Mutational analysis of a minibinder against a polymerase nucleotidyl transferase domain-containing protein

The target, a polymerase nucleotidyl transferase domain-containing protein from the PVC group, was represented by this sequence: MACEQAAAVYGESAMRLEELKKHTKRLCEEQHVRRLDLFGSRARHDARKGSDYDFVAEFEQLAPEEFGRYYFDLLHGLEDMLHAPVDLLTYEGIRKPALRENIERQRVKIYERQD

The starting design was a 78-residue helical minibinder: MDEEAFELLLELAEAFGLDPKDAKKSFKTNPDPFVSDFFGFFFQNFKDDDDVDDEERLEAIKKFTKLMRLVRKARKKQ

Here is the predicted structure of the unmutated complex.
């Protein structure tokens, strides 16, 4: 329990969400992320034990090899932080209007770079 | 090396035009950087292509993600 306290910290409470945002801020800055949003069952607060976290990100403009590296470093960093499986989408990779609208409707902002 | 990881790699290589033998060789040599580079070029080539099926694109991303999870799990084992 004590060693897994970080996982409990990112629970459904407003305090736990704020701690999630703080921990992901550094990760997002290091991985050249412009925006990171949570969606899916974790954003709706109806996740079951062991459910994936669903994130969608927008990265800075990057060369392909840079993008691939930062994408998986973000994915891996989120999984390590949350101790749970993560599905990571990108806004550029979502073409279906219905999927994009659904994500926009339910998204919870985790990180947004200030320009 | 995990057989599931090789199966995913070969599916992706065939789908996106890499020679399966060359892909397998490069993957065995340096799996994490190879997968991340492969994903980066895949994404760049297909993110703006209006003729590519959205379901096919998203499924490929899911396969890349699963492949990288397997790569990292195998690395932690020894």
């Amino acid at each position: 329990m004590a060693c897994e306290q970080a996982a409990a910290v990112y629970g459904e409470s407003a305090m736990r969400l704020e701690e999630l945002k703080k921990h992901t801020k550094r990760l997002c800055e290091e991985q050249h992320v412009r925006r990171l949003d949570l969606f899916g069952s974790r954003a709706r607060h109806d996740a079951r034990k062991g459910s994936d976290y669903d994130f969608v990100a927008e990265f800075e403009q990057l060369a392909p090899e840079e993008f691939g590296r930062y994408y998986f470093d973000l994915l891996h960093g989120l999984e390590d932080m949350l101790h749970a499986p993560v599905d990571l989408l990108t806004y550029e990779g979502i073409r279906k209007p219905a999927l994009r609208e659904n994500i926009e409707r339910q998204r919870v902002k985790i990180y947004e770079r200030q320009d | 090396m995990d057989e599931e990881a090789f199966e995913l790699l070969l599916e992706l290589a065939e789908a996106f035009g890499l020679d399966p033998k060359d892909a397998k060789k490069s993957f065995k040599t340096n799996p994490d950087p190879f997968v991340s580079d492969f994903f980066g070029f895949f994404f760049q080539n297909f993110k703006d292509d209006d003729d590519v099926d959205d379901e096919e694109r998203l499924e490929a991303i899911k396969k890349f993600t699963k492949l990288m999870r397997l790569v990292r799990k195998a690395r932690k084992k020894q």

The site centered on target Phe67, Tyr71, Phe72 and Leu75, a hydrophobic patch bordered by acidic Asp73 and Glu79 and by a basic loop carrying Arg95 and Lys96. The binder's third helix laid Phe39 and Phe43 against the aromatic residues, while its fourth helix reached both charged borders. Every structure and binding outcome described here was computed rather than measured. Each mutant was made from, and compared with, the best design so far, termed the reference; mutations always denote binder positions.

The first mutant, F39I/F43I/K76R, was predicted to bind far worse. In the reference, binder Phe39 lay against target Phe67, Tyr71 and Phe72, binder Phe43 spanned target Phe67, Thr90, Glu92 and Gly93, and binder Lys76 made no consistent contact. The mutant could not be placed reliably, plausibly because two isoleucines covered too little of this surface.

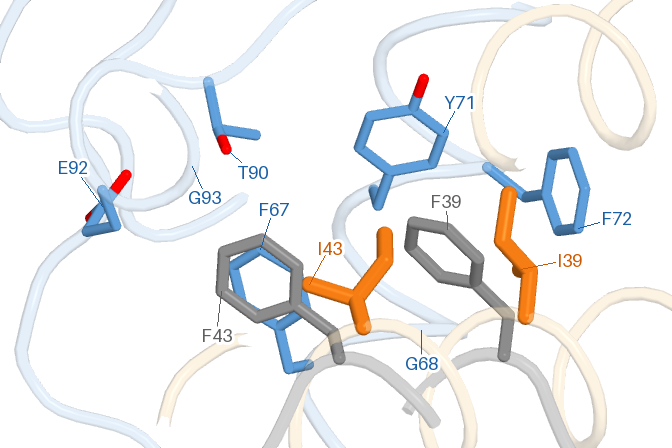
F39I and F43I, with old side chains in gray and new ones in orange, beside target Phe67, Tyr71, Phe72 and Thr90 in blue. Each close-up shows one of several predicted models, with close polar atoms joined by dashes; the text counts only contacts that most of the models share.

K25R/F43I/R57G was predicted to be neutral. Binder Ile43 retained only target Phe67, but binder Phe46 gained contacts with target Gly93 and Arg95, and R57G removed a positive charge near that arginine. These effects may have offset one another. Binder position 25 stayed outside the interface.

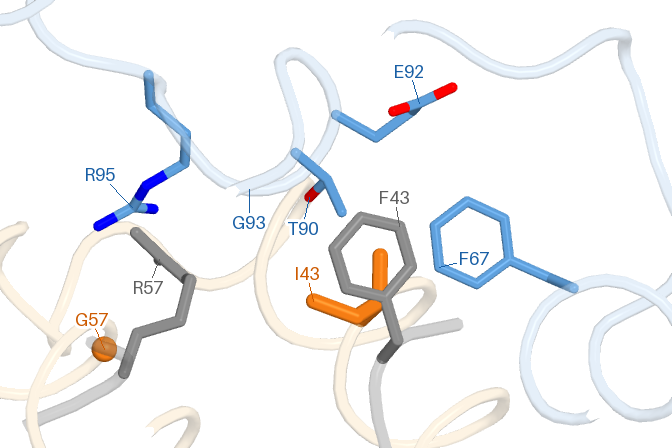
F43I and R57G with target Phe67, Thr90, Glu92 and Arg95.

K62R alone left the modelled interface essentially unchanged. Neither lysine nor arginine engaged the target consistently from this fourth-helix position.

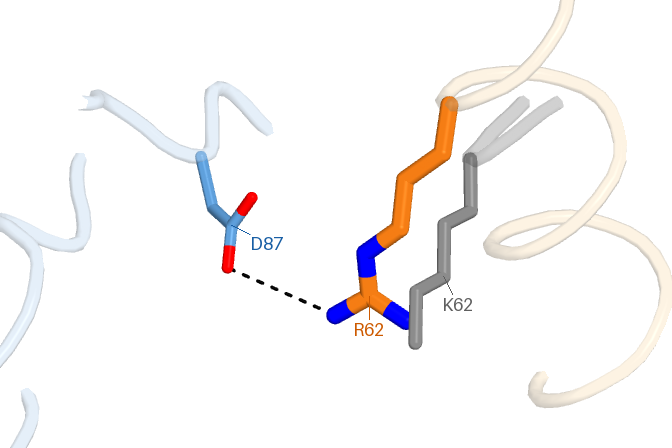
K62R with target Asp87.

F41W/Q44N/R57A was also computed to be neutral. Binder Trp41 and Asn44 rested on target Pro64, as their predecessors had. Alanine removed the like charge near target Arg95 and binder Phe46 engaged that loop, but binder Asp50 and Asp54 lost a salt bridge and a hydrogen bond to it, respectively, suggesting an even exchange.

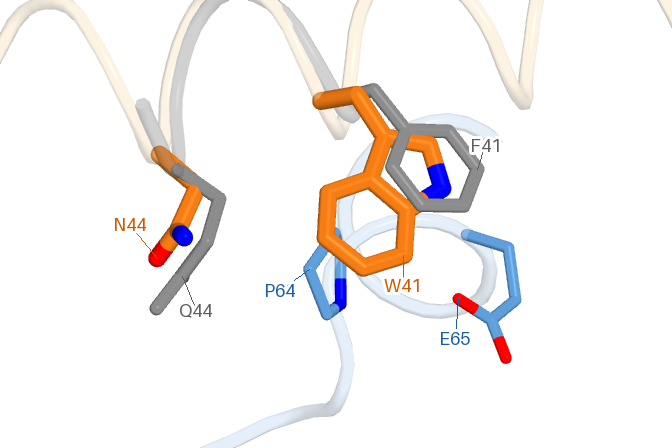
F41W and Q44N beside target Pro64 and Glu65.

With G40N/Q44V/M68L, the modelled interface deteriorated sharply. Binder Gly40 had grazed target Pro64, Phe67 and Gly68, while binder Gln44 and Met68 had met target Pro64 and Phe72, respectively. No dependable complex emerged. An asparagine may not have fitted where glycine allowed close approach, although that mutation was not isolated.

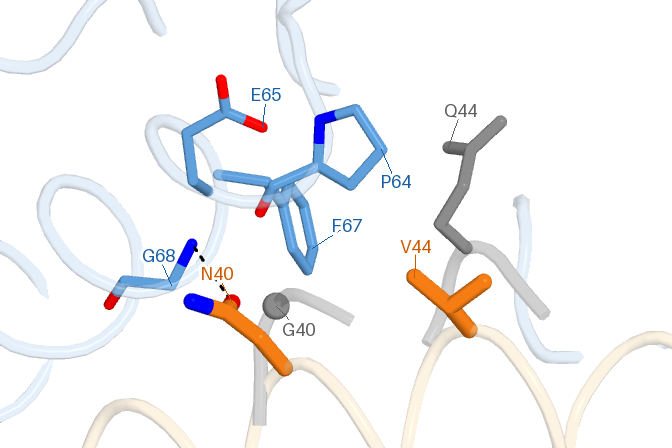
G40N and Q44V near target Pro64, Phe67 and Gly68.

S36A/F64Y/R72E was predicted to be strongly deleterious, with no well-defined binding mode. Binder Ser36 and Phe64 had made only marginal contacts, whereas binder Arg72 had formed a salt bridge to target Asp73 and a hydrogen bond to target His76. Reversing its charge beside an aspartate was the likeliest cause.

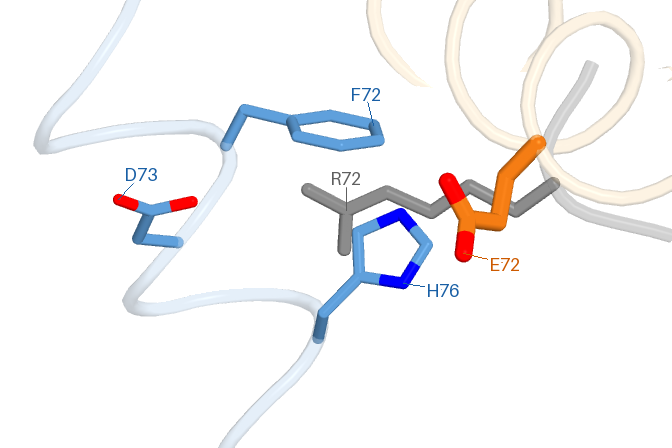
R72E with target Phe72, Asp73 and His76.

The F39Y/D50P/R72V mutant was expected to be a much weaker binder, and its position on the target was uncertain. It added a hydroxyl to the ring facing the aromatic patch and removed the side chains that had paired with target Arg95 and Asp73. Either burying a polar group or losing salt bridges could have been responsible.

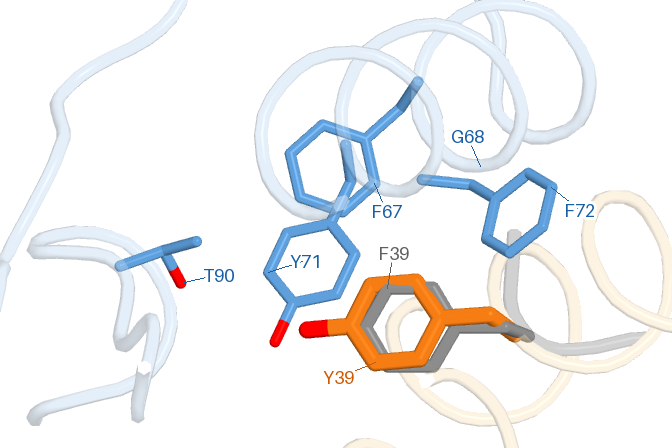
F39Y among target Phe67, Tyr71 and Phe72.

D37R/D54Y/L58H made little difference to predicted binding. Binder Arg37 met target Glu65 more fully than the aspartate had. Binder Tyr54 reached target Leu99 but gave up contact with target Arg95 and the hydrogen bond to the backbone of target Lys96, while binder His58 lost the leucine's faint contact. Gains and losses apparently balanced.

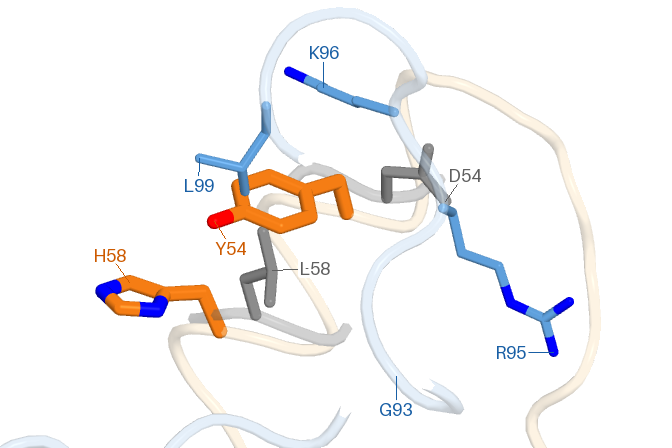
D54Y and L58H near target Arg95, Lys96 and Leu99.

F39L/E55L/R72F was computed to be highly unfavorable and yielded no credible arrangement of the two chains. Binder Glu55 had lacked a regular partner, so the more probable causes were the loss of the binder's Phe39 ring and of the polar bonds from its Arg72, which phenylalanine could not reproduce.

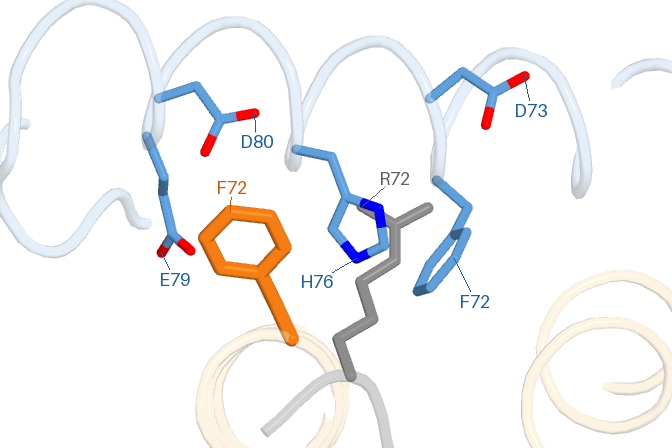
R72F with target Asp73, His76, Glu79 and Asp80.

With S36E/D37N/F41Y, the modelled interface improved, and this mutant became the reference. On the third helix, binder Tyr41 preserved the ring contact with target Pro64 and added a hydrogen bond to target Glu65. Binder Asn37 settled against that glutamate without the aspartate's negative charge, and binder Glu36 made fuller contact with target Gly68 and Arg69 than serine had, despite nearing target Asp73. Binder Arg72 switched its salt bridge from target Asp73 to Asp80. A better polar match along this edge seemed likely, but no single mutation could be credited.

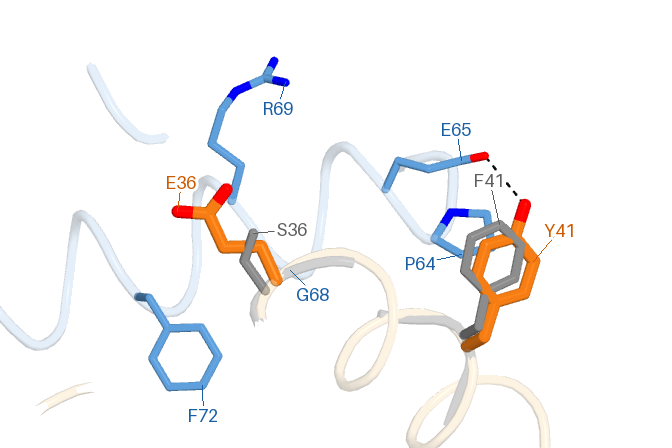
S36E and F41Y beside target Pro64, Glu65, Gly68 and Arg69.

K62R, repeated in this background, was again predicted to be neutral. The charge was conserved, and neither side chain found a lasting partner on the target.

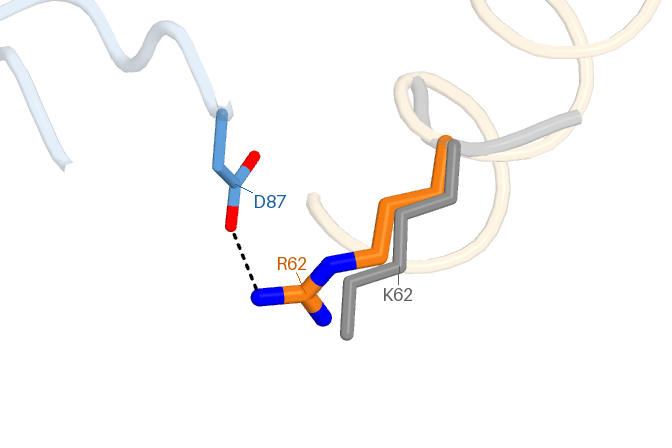
K62R shown relative to target Asp87.

A15D/D32K/F43I was expected to bind about as well as the reference. Binder Lys32 formed a new salt bridge to target Asp73, perhaps compensating for binder Ile43, which again touched only target Phe67. Binder position 15, in the first helix, remained out of contact.

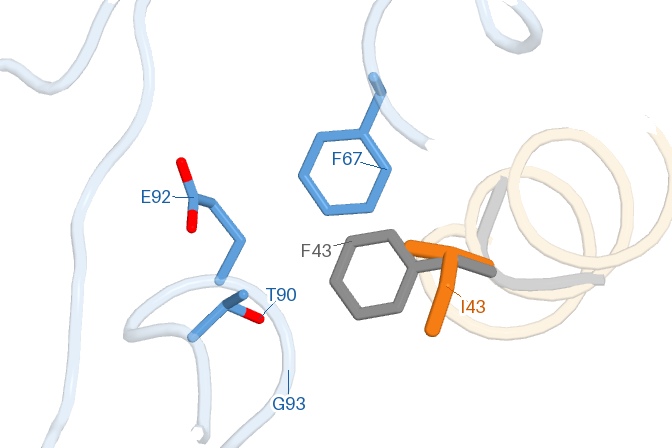
F43I with target Phe67, Thr90, Glu92 and Gly93.

E55G/R69H/R72L was predicted to bind far worse, and no reliable complex was obtained. Binder Arg69 had paired with target Glu79 and hydrogen-bonded to the backbone of target Val86, while binder Arg72 had paired with target Asp80. Losing both charges probably released the fourth helix from the acidic border, and glycine may also have destabilized that helix.

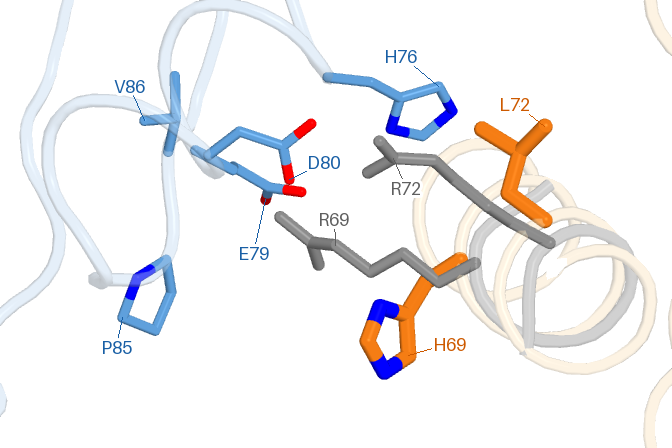
R69H and R72L, superposed on the reference pose, with target His76, Glu79, Asp80 and Val86.

The combination Y41L/F43I/D49T was computed to be unfavorable. Binder Leu41 kept target Pro64 but lost the hydrogen bond to target Glu65, and binder Ile43 lost target Thr90 and Gly93. A new backbone hydrogen bond from binder Thr49, in a loop, to target Arg95 evidently did not compensate. Because F43I had twice been tolerated, Y41L was the stronger suspect.

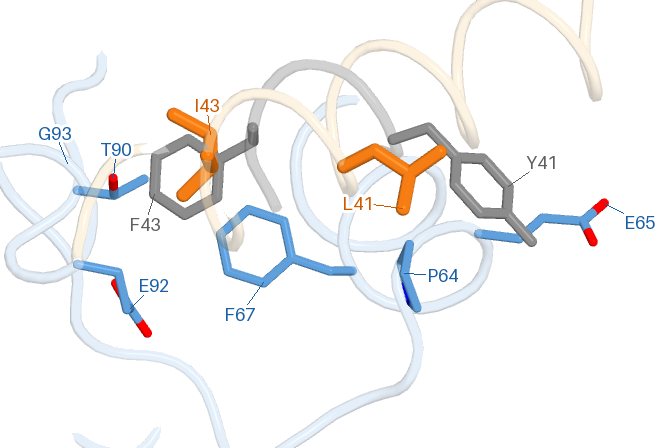
F43I and Y41L beside target Pro64, Glu65, Phe67 and Glu92.

D32K/D53S/T65I was predicted to be beneficial, and all three mutations were carried forward. Binder Ile65 lay against target Leu75, as threonine had, binder Lys32 only brushed target Asp73, and binder Ser53 made no regular contact. The contacts therefore explained little. Isoleucine may have suited its hydrophobic neighbor better, or removing two negative charges may have helped.

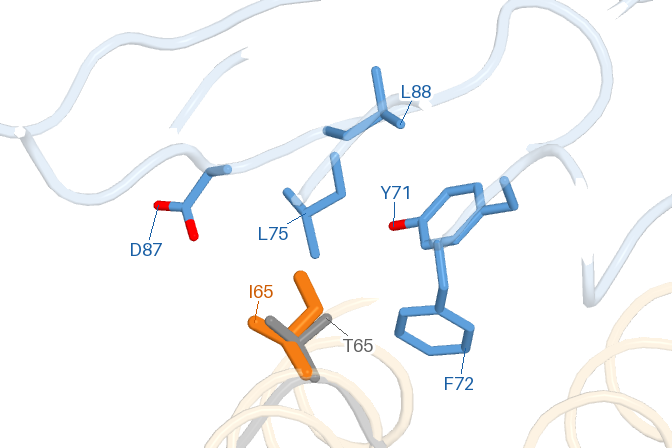
T65I near target Tyr71, Phe72, Leu75 and Leu88.

The modelled interface deteriorated with E36W/Y41L/R72K. Binder Trp36 added contact with target Glu65, and binder Leu41 kept target Pro64, the tyrosine's only steady partner in this reference. Binder Lys72 hydrogen-bonded to target His76 but lost the salt bridge to target Asp80, and binder Arg69 lost its hydrogen bond to target Val86. Positive charge alone may not have replaced arginine's reach.

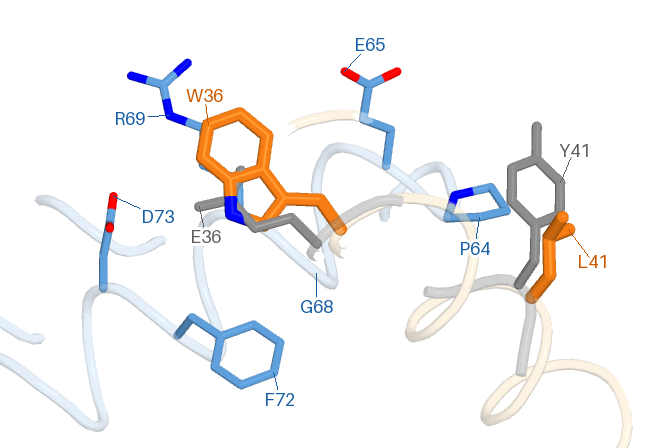
E36W and Y41L with target Pro64, Glu65, Gly68 and Arg69.

E36W/F43W/K47S gave a design expected to be a far weaker binder. Binder Trp43 retained the phenylalanine's partners, binder Trp36 reached target Phe72, and binder position 47 stayed marginal, but binder Tyr41 left target Pro64. Two bulky indoles may have displaced the third helix, although the contacts did not account for so large a decline.

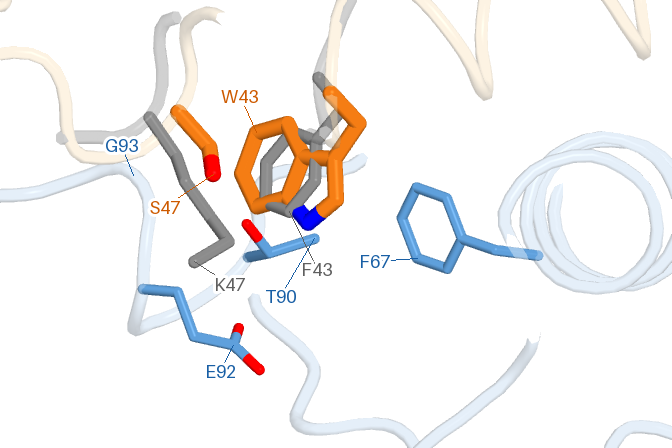
F43W and K47S beside target Phe67, Thr90, Glu92 and Gly93.

The single mutation L58I was computed to be favorable and entered the reference. Binder Leu58 had scarcely reached Leu89 on a target strand, whereas isoleucine packed against it, and nearby binder Asp54 gained contact with target Ile94. Since the two side chains are isomers, the benefit probably came from shape.

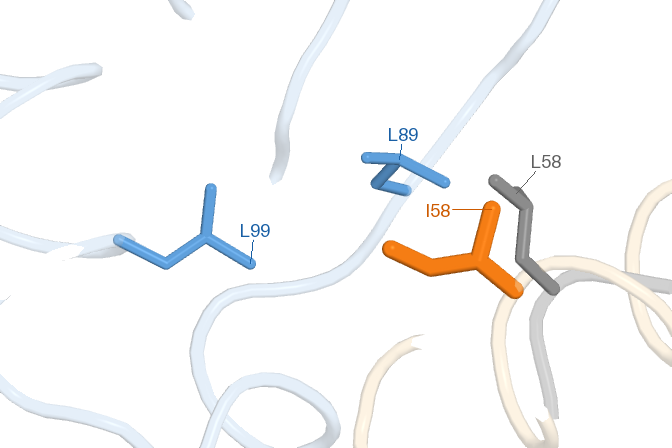
L58I with target Leu89 and Leu99.

F39L/Y41M/Q44I was predicted to bind worse. Binder Leu39 still met the target's aromatic patch and binder Ile44 still met target Pro64, but binder Met41 lost both the tyrosine's packing on that proline and its hydrogen bond to target Glu65. This was the clearest loss, though the smaller leucine may also have contributed.

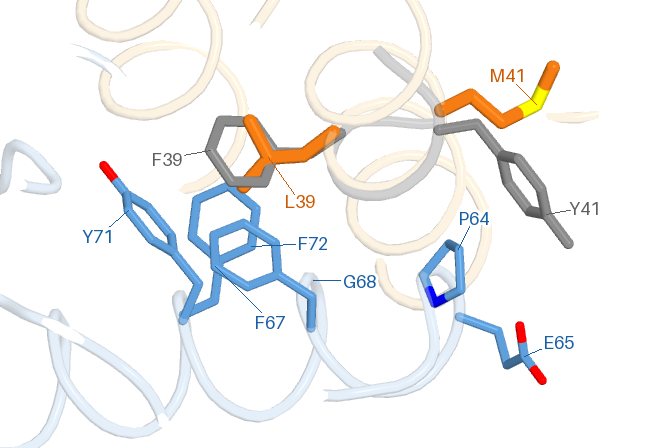
F39L and Y41M near target Pro64, Glu65, Phe67, Tyr71 and Phe72.

The best design overall carried D32K, S36E, D37N, F41Y, D53S, L58I and T65I. Its interface was modelled with confidence, and it was predicted to bind far better than the starting design. Its sequence was: MDEEAFELLLELAEAFGLDPKDAKKSFKTNPKPFVENFFGYFFQNFKDDDDVSDEERIEAIKKFIKLMRLVRKARKKQ

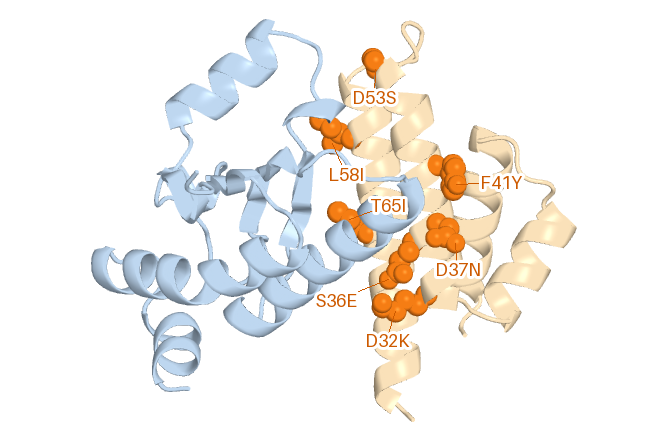
The whole final complex, with the target in pale blue, the binder in pale orange and side chains that differ from the start as orange spheres.

Taken together, the predictions favored a closely fitted hydrophobic center: binder Phe39 and Phe43 on the aromatic patch around target Phe67, binder Ile58 on target Leu89, and binder Ile65 on target Leu75. At the edge, they favored binder Tyr41, offering a ring to target Pro64 and a hydroxyl to target Glu65, supported by binder Glu36 and uncharged Asn37. Opposite charges completed the final interface, with binder Lys32, Arg69 and Arg72 pairing with target Asp73, Glu79 and Asp80, and binder Asp50, Asp54 and Glu55 engaging the target's basic loop. Of the retained mutations, only L58I was tested alone.

The predictions disfavored every mutant that replaced binder Phe39 or Arg72, or removed the ring at binder position 41, although other mutations always accompanied these. Isoleucine at binder position 43 was sometimes tolerated but never part of an improvement. On more limited evidence, the models also favored leaving the third helix uncrowded, keeping glycine at binder position 40 and avoiding paired tryptophans at positions 36 and 43.